# An antibody Fv against a cassava protein

A glutamate on a short helix lay at the centre of the site, where aromatic side chains from both antibody chains converged. It belonged to the target, a bifunctional inhibitor/plant lipid transfer protein/seed storage helical domain-containing protein from Manihot esculenta. All structures and binding effects described here were inferred by computation, not measured.

Target sequence: MAKPKTLIFISYFILLVVSYPTQEKTIWCNTIATFPDGPCSVGGDQQCLLDFIEKYGAQSQPKNCICFPSESNSKERLCTCDIICQASPP

Starting Fv: VH: QVQLVQSGSELKKPGASVKVSCKASEYTDTLFLMNWVKQAPGQGFEWMGWILSDTGFTTYAQGFTGRFVFSLDTSVSTAYLQISSLKAEDTATYYCANAVGYSLGYWGQGTTVTVSS VL: DVVMTQTPPSLPVNPGEPASISCRSSQSLLNRYGNNLLHWYLQKPGQSPQLLIYKASNRASGVPDRFSGSGSGTDFTLKISWVEAEDVGVYFCSQSLKFVPTFGGGTKLEIK

In silico complex, binder last:
Amino acid sequence: MAKPKTLIFISYFILLVVSYPTQEKTIWCNTIATFPDGPCSVGGDQQCLLDFIEKYGAQSQPKNCICFPSESNSKERLCTCDIICQASPP
Amino acid sequence: QVQLVQSGSELKKPGASVKVSCKASEYTDTLFLMNWVKQAPGQGFEWMGWILSDTGFTTYAQGFTGRFVFSLDTSVSTAYLQISSLKAEDTATYYCANAVGYSLGYWGQGTTVTVSS
Amino acid sequence: DVVMTQTPPSLPVNPGEPASISCRSSQSLLNRYGNNLLHWYLQKPGQSPQLLIYKASNRASGVPDRFSGSGSGTDFTLKISWVEAEDVGVYFCSQSLKFVPTFGGGTKLEIK
Repeated sequence: MAKPKTLIFISYFILLVVSYPTQEKTIWCNTIATFPDGPCSVGGDQQCLLDFIEKYGAQSQPKNCICFPSESNSKERLCTCDIICQASPP
Repeated sequence: QVQLVQSGSELKKPGASVKVSCKASEYTDTLFLMNWVKQAPGQGFEWMGWILSDTGFTTYAQGFTGRFVFSLDTSVSTAYLQISSLKAEDTATYYCANAVGYSLGYWGQGTTVTVSS
Repeated sequence: DVVMTQTPPSLPVNPGEPASISCRSSQSLLNRYGNNLLHWYLQKPGQSPQLLIYKASNRASGVPDRFSGSGSGTDFTLKISWVEAEDVGVYFCSQSLKFVPTFGGGTKLEIK
């Protein structure tokens, strides 16, 4: 049964690793989306942040949002934000 | 899991100020969209507004635009609600609540502020 | 403001029986992404609120299968298929359109 010290140590170490909680890694994705709710206005970058929260949920934590006018449709705005796109398990 | 721990309940006189703290537990690295909610004794919930941790941008509900200030200290994962010029009508339990997805997924235990002369 | 109308205000129920709570909004809660932004919370006596149901029909983590939500647009229902003593408290519906939540008046569930 645990005759080799190496096997006992590995088994014990594996149990310790499994018993400790591990923190998921946050993965950020630069993301582009178009919104049909009018062009950029004063505070357009902040509006993009709110648009992203509505689309992706608050857990996406949009950051660095920038509003661009849509060249093809004056009733649209183009938004780019960094969002949490995946929490990787350890 | 995220836990929100609020500062202890307070007894105050009219005209004083109070600062309620809301600290996120060890497994959160953001206070992204922190909401404050008022519950007067025996009443339902009244949303006071929220603060974005990324930009510090605040939105206050109508009725909370004057004496109420939200702030953050992201270095200690703590949100604050400050109420100045306290009135008897401010007697309530105040909750911090963090948005998850589209709902208020995590709530603090509440801080009761009692204002009496 | 989106007005939330919740009925009944009080709901006495025998243990083991079903319960049903209605929530109606003054405007549609269905956003353009197909989400009904209606949520249910329970505040047990002396406790802070806890999320039960999000987006009309999704149970939050740790919520028993006997809780279910349904509805779309303006009319929503919370059902408890079998009431237990631990279910006592005040149930609130809430909407989250445009990140400005409003709450129903609450339903006090009590054991008869």

Residues are numbered sequentially along each chain. HC and LC mark the antibody's heavy and light chains, and residues without either label belong to the target.

The central glutamate, E54, was surrounded by HC Y102, LC Y33 and LC F99. Nearby, L49, L50 and I53 formed a hydrophobic patch. Each design was made from, and compared with, the best so far, called the reference.

## HC Y27S + HC T55A + LC R32E + LC Y33R

HC Y27 had no steady contact, and HC T55 grazed Q46 and L49. LC R32 rested on P36 and formed a salt bridge with D37, while LC Y33 lay against E54 and K55.

The calculation strongly disfavored this design, and no reliable binding arrangement emerged. Placing like charges beside D37 and K55 may have caused repulsion, although no substitution was tested alone.

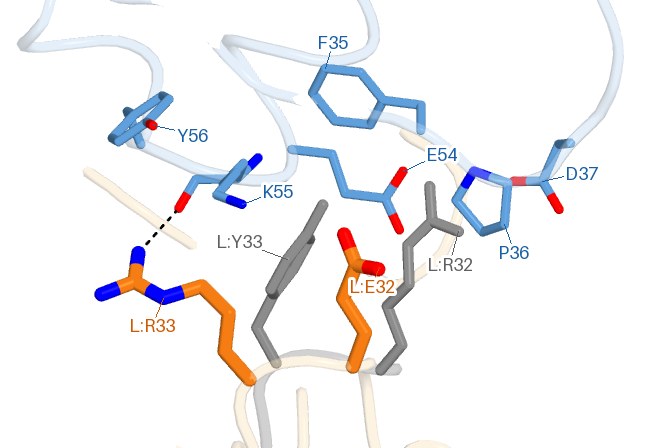
LC Y33R + LC R32E near P36, D37, E54 and K55, with old side chains gray, new ones orange and target residues blue. Each close-up shows one of several predicted models, with close polar atoms joined by dashes; some don't hold up in repeat predictions, and the text doesn't count them.

## HC F32Y

In the first heavy-chain loop, HC F32 contacted I53, Q61 and P62.

Tyrosine was predicted to improve binding, and this design became the reference. The ring kept its contacts and gained a hydrogen bond to the P62 backbone. The added hydroxyl probably supplied a polar anchor without sacrificing aromatic packing.

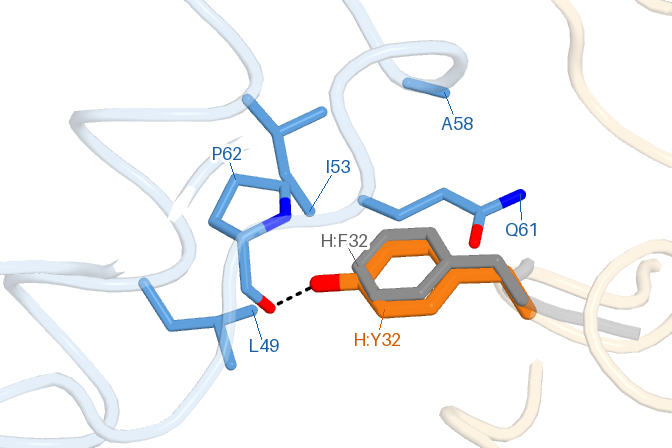
HC F32Y beside I53, Q61 and P62.

## HC F57Y + HC V100I + HC G101L + HC Y102N

HC F57 lay against Q46, and HC V100 brushed A58 and Q59. The HC G101 backbone hydrogen-bonded to Q59 and the A58 backbone. HC Y102 packed against E54 and G57 and bonded to their backbones and that of K55.

The modelled interface deteriorated. HC Y57 still met Q46, but HC I100 and HC L101 lacked steady contacts, and HC N102 only skimmed E54. Disengagement of the third heavy-chain loop was the likely cause.

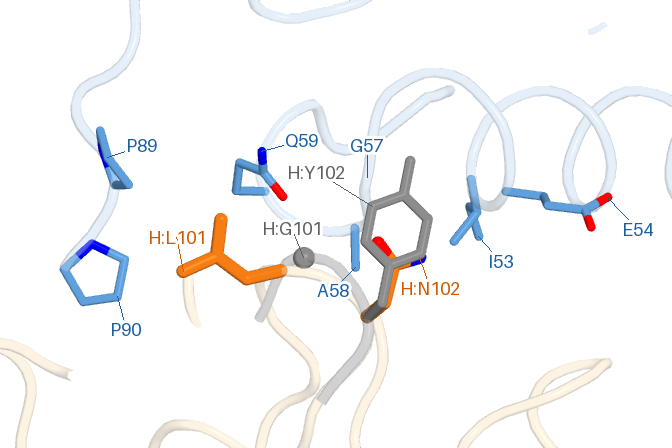
HC Y102N + HC G101L near E54, G57, A58 and Q59.

## HC L52V + LC F99L

Both original residues covered the hydrophobic patch, HC L52 at L49 and LC F99 at L50 and I53, with the latter also reaching E54.

This pair was predicted to impair binding severely, and the Fv could not be placed with confidence. Shrinking both side chains may have left the patch poorly covered.

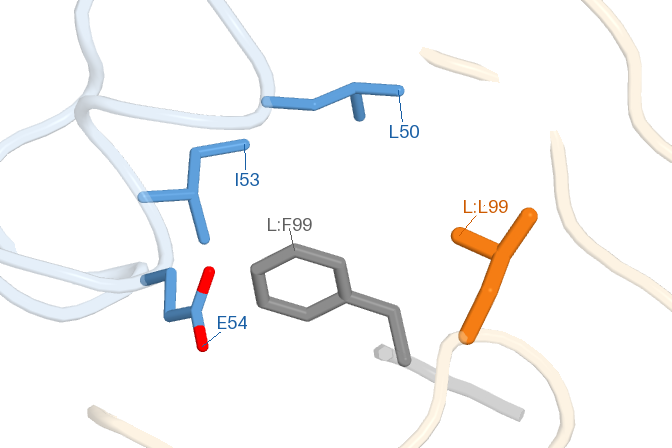
LC F99L, overlaid on the reference pose, beside L50, I53 and E54.

## HC Y32K + HC L52A + HC F57Y + HC G101R

HC Y32 engaged I53, Q61 and P62, HC L52 touched L49, and HC F57 met Q46. HC G101 bonded through its backbone to A58 and Q59.

The design was heavily disfavored by the calculation and yielded no dependable complex. Lost hydrophobic packing and crowding at the former glycine were plausible contributors.

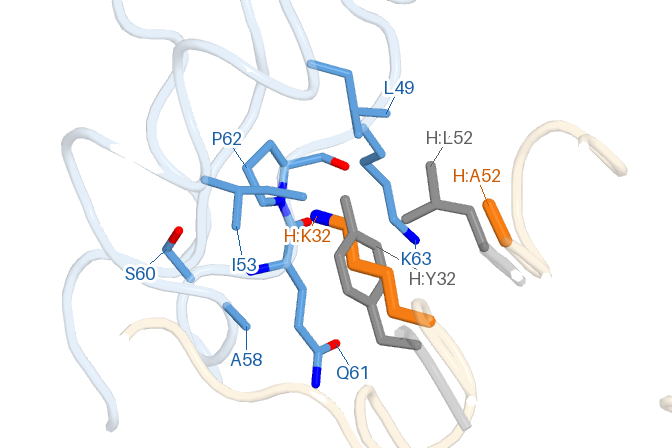
HC Y32K + HC L52A, superimposed on the reference pose, near L49, I53, Q61 and P62.

## HC D29Q + HC Y32Q + HC F57T + LC Y33W

HC D29 touched Q61 and bonded to it through its own backbone. HC Y32 held I53, Q61 and P62, HC F57 contacted Q46, and LC Y33 covered E54 and K55.

The modelled interface deteriorated sharply, leaving the binding geometry uncertain. Replacing two heavy-chain rings with smaller polar groups may have removed too much packing surface.

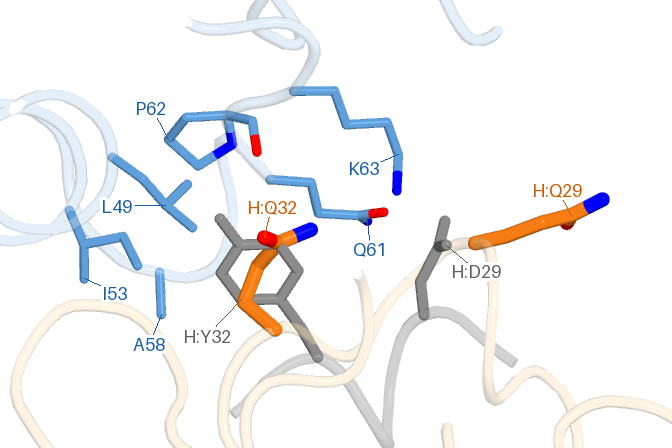
HC Y32Q + HC D29Q near I53, Q61 and P62.

## HC D54F + HC G101S

HC D54 sat against K63, while the HC G101 backbone bonded to A58 and Q59.

Together these substitutions were predicted to impair binding. HC F54 found no steady partner, and HC S101 scarcely reached A58. Although HC D29 gained a hydrogen bond to Q61, HC Y102 lost its bond to K55 and its hold on G57. Even a small side chain in place of glycine may have displaced the loop, though losing the K63 contact could also have mattered.

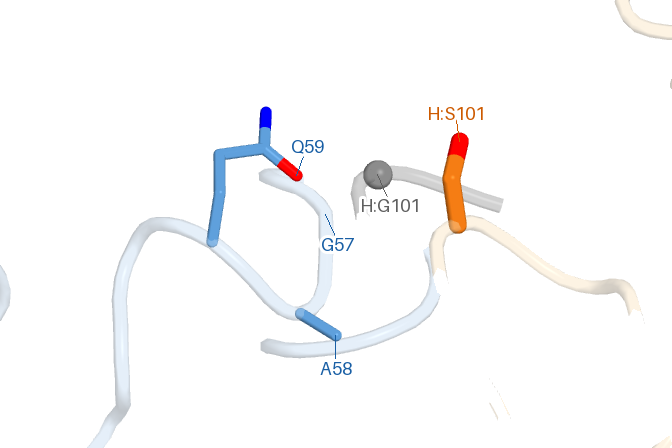
HC G101S beside G57, A58 and Q59.

## HC Y102N + LC R32W

HC Y102 bonded to the backbone at E54, K55 and G57, and LC R32 contacted P36 and paired with D37.

A large loss of binding was predicted, with no trustworthy pose. Asparagine probably lacked the tyrosine's reach, and tryptophan could not replace a salt bridge.

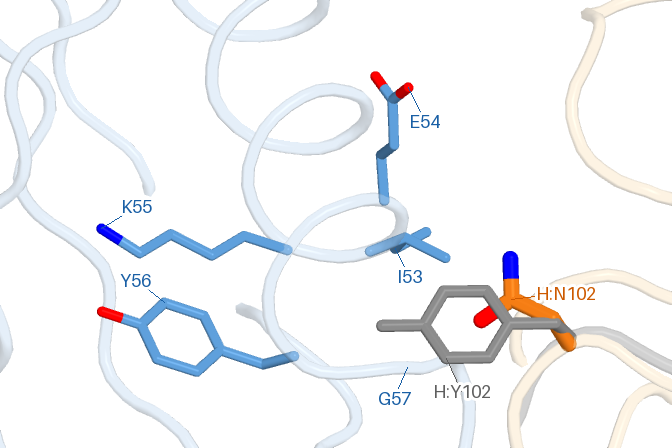
HC Y102N, overlaid on the reference pose, near E54, K55 and G57.

## HC L52E

In the second heavy-chain loop, HC L52 rested against L49.

This substitution alone was strongly disfavored by the calculation. No convincing complex remained to inspect, but the cost of burying a carboxylate against a hydrophobic patch offered a likely explanation.

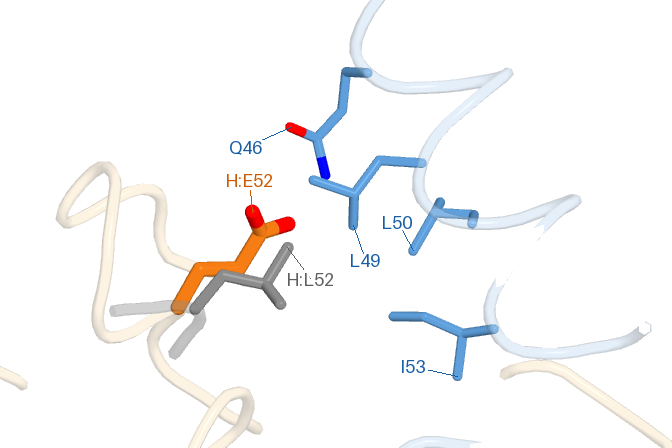
HC L52E, placed on the reference pose, near L49, L50 and I53.

## LC Y33W + LC F99W

LC Y33 lay along E54 and K55, and LC F99 against L50, I53 and E54.

Predicted binding was essentially unchanged, so the reference still carried only HC F32Y. LC W33 kept the old contacts and added F35, whereas LC W99 retained only I53. A gain at one position may have offset a loss at the other.

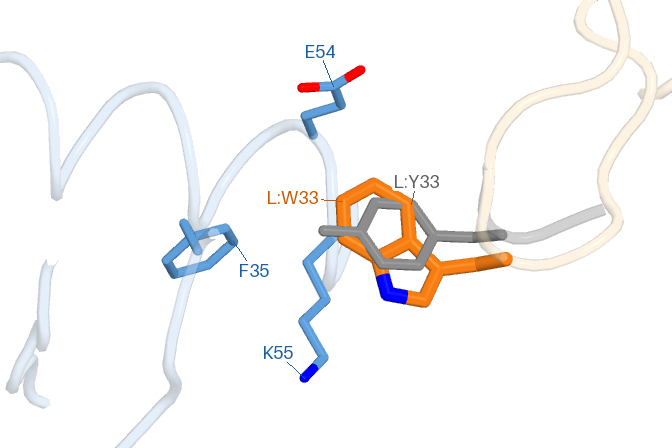
LC Y33W beside F35, E54 and K55.

## HC L52I + HC D54E + LC K98N + LC P101G

HC L52 contacted L49 and HC D54 contacted K63. Neither LC K98 nor LC P101 touched the target steadily.

The modelled interface improved, and all four substitutions entered the reference. HC I52 stayed on L49, while HC E54 met L49 and K63 and hydrogen-bonded to the N64 backbone. LC N98 grazed target E54, and LC G101 made no steady contact. Elsewhere, HC T55 settled against Q46, and LC R32 exchanged its P36 contact for a salt bridge with target E54. The longer reach of HC E54 may have helped, but individual contributions were unresolved.

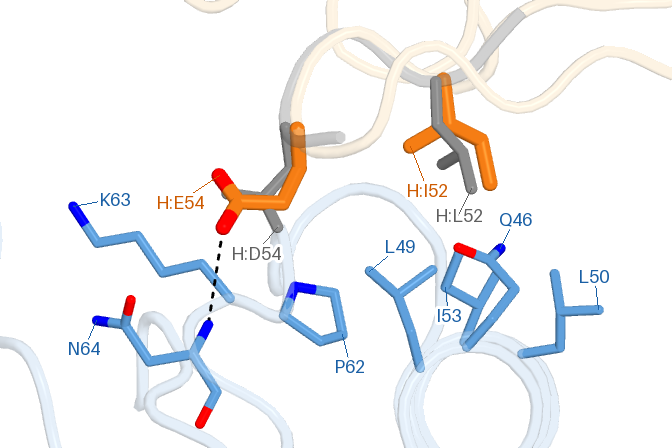
HC D54E + HC L52I near L49, K63 and N64.

## HC Y102K + LC Y33P

Both tyrosines flanked target E54. HC Y102 bonded to the backbone there and at K55 and G57, while LC Y33 also leaned on K55.

The calculation disfavored the pair by a wide margin and gave no reliable placement. Removing both rings probably dismantled this packing, and proline may also have distorted the light-chain loop.

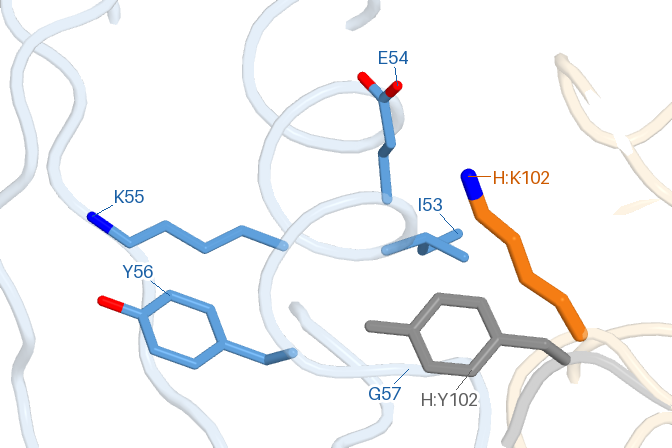
HC Y102K, superimposed on the reference pose, near E54, K55 and G57.

## HC G101N + LC R32N + LC Y54F + LC F99L

HC G101 bonded to A58 and Q59, and LC R32 formed salt bridges with D37 and E54. LC F99 touched I53 and E54, whereas framework residue LC Y54 had no steady contact.

The combination was predicted to impair binding. HC N101 bonded to Q59 but lost A58, LC L99 kept only I53, and neither LC N32 nor LC F54 engaged the target. HC D29 also lost its packing against Q61, and HC E54 its bond to N64. These scattered losses probably added up.

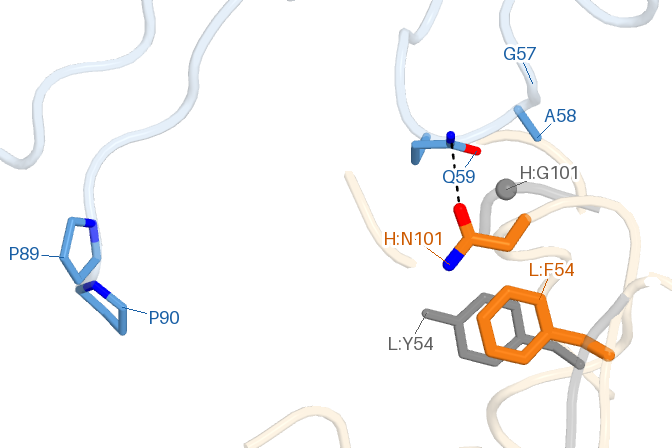
HC G101N + LC Y54F near A58, Q59, P89 and P90.

## HC V100G

In the third heavy-chain loop, HC V100 made only glancing contact with Q59.

The calculation showed no clear preference, and the reference kept valine. HC G100 had no steady contact, and HC D29 lost its backbone bond to Q61. The valine side chain apparently contributed little.

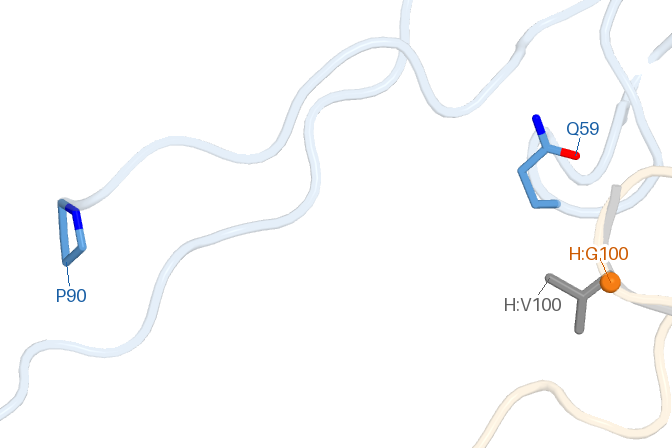
HC V100G near Q59 and P90.

## HC A99E + LC S96N

HC A99 just reached A58, and LC S96 had no steady target contact.

The calculation favored this design, which became the reference. HC E99 packed against A58, LC N96 remained unengaged, and HC D29 lost its packing against Q61. Glutamate's longer side chain may have filled space beside A58, although an indirect effect of LC S96N could not be excluded.

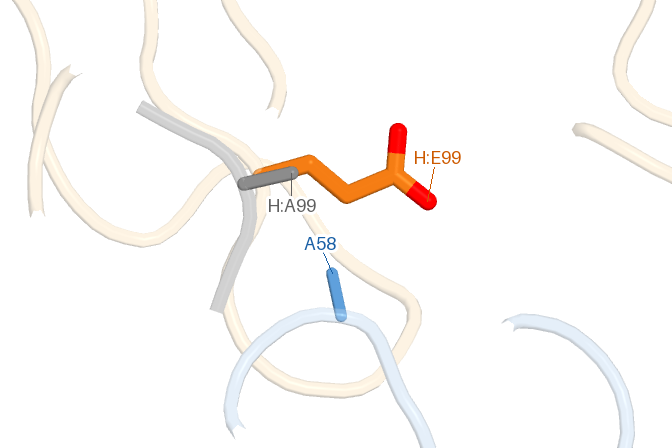
HC A99E beside A58.

## The resulting Fv

The best design carried HC F32Y + HC L52I + HC D54E + HC A99E + LC S96N + LC K98N + LC P101G.

Final sequence: VH: QVQLVQSGSELKKPGASVKVSCKASEYTDTLYLMNWVKQAPGQGFEWMGWIISETGFTTYAQGFTGRFVFSLDTSVSTAYLQISSLKAEDTATYYCANEVGYSLGYWGQGTTVTVSS VL: DVVMTQTPPSLPVNPGEPASISCRSSQSLLNRYGNNLLHWYLQKPGQSPQLLIYKASNRASGVPDRFSGSGSGTDFTLKISWVEAEDVGVYFCSQNLNFVGTFGGGTKLEIK

It was predicted to bind far better than the starting Fv, with moderate confidence in the modelled interface. In that model, HC T55 hydrogen-bonded to Q46 and HC L33 touched A58, but the bond from HC E54 to N64 was absent.

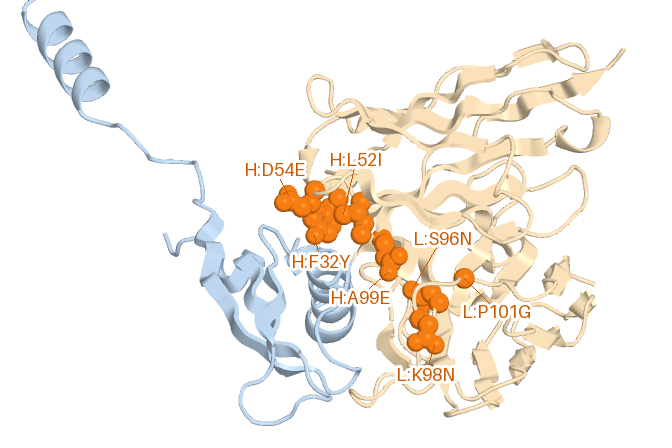
The final complex, with the target pale blue, the Fv pale orange and side chains that differ from the start as orange spheres.

## What this target wants from a binder

The predictions favored substantial nonpolar side chains over L49, L50 and I53: leucine or isoleucine at HC 52, alongside aromatic LC F99 and the unvaried HC W50. Tyrosine at HC 32, combining packing with a bond to the P62 backbone, gave the only gain traceable to a single substitution.

Around target E54, favored designs kept HC G101 and HC Y102 for hydrogen bonds to the target backbone, an aromatic ring at LC 33, and positively charged LC R32 facing D37 and E54. Glutamates at HC 54 and HC 99 extended the contact surface, although each arrived with other substitutions.

The predictions argued most directly against a negative charge at HC 52. On the evidence of combined substitutions, they also disfavored shrinking the hydrophobic cover, adding a side chain at HC 101, replacing LC R32, or removing the rings at HC 32, HC 102 and LC 33.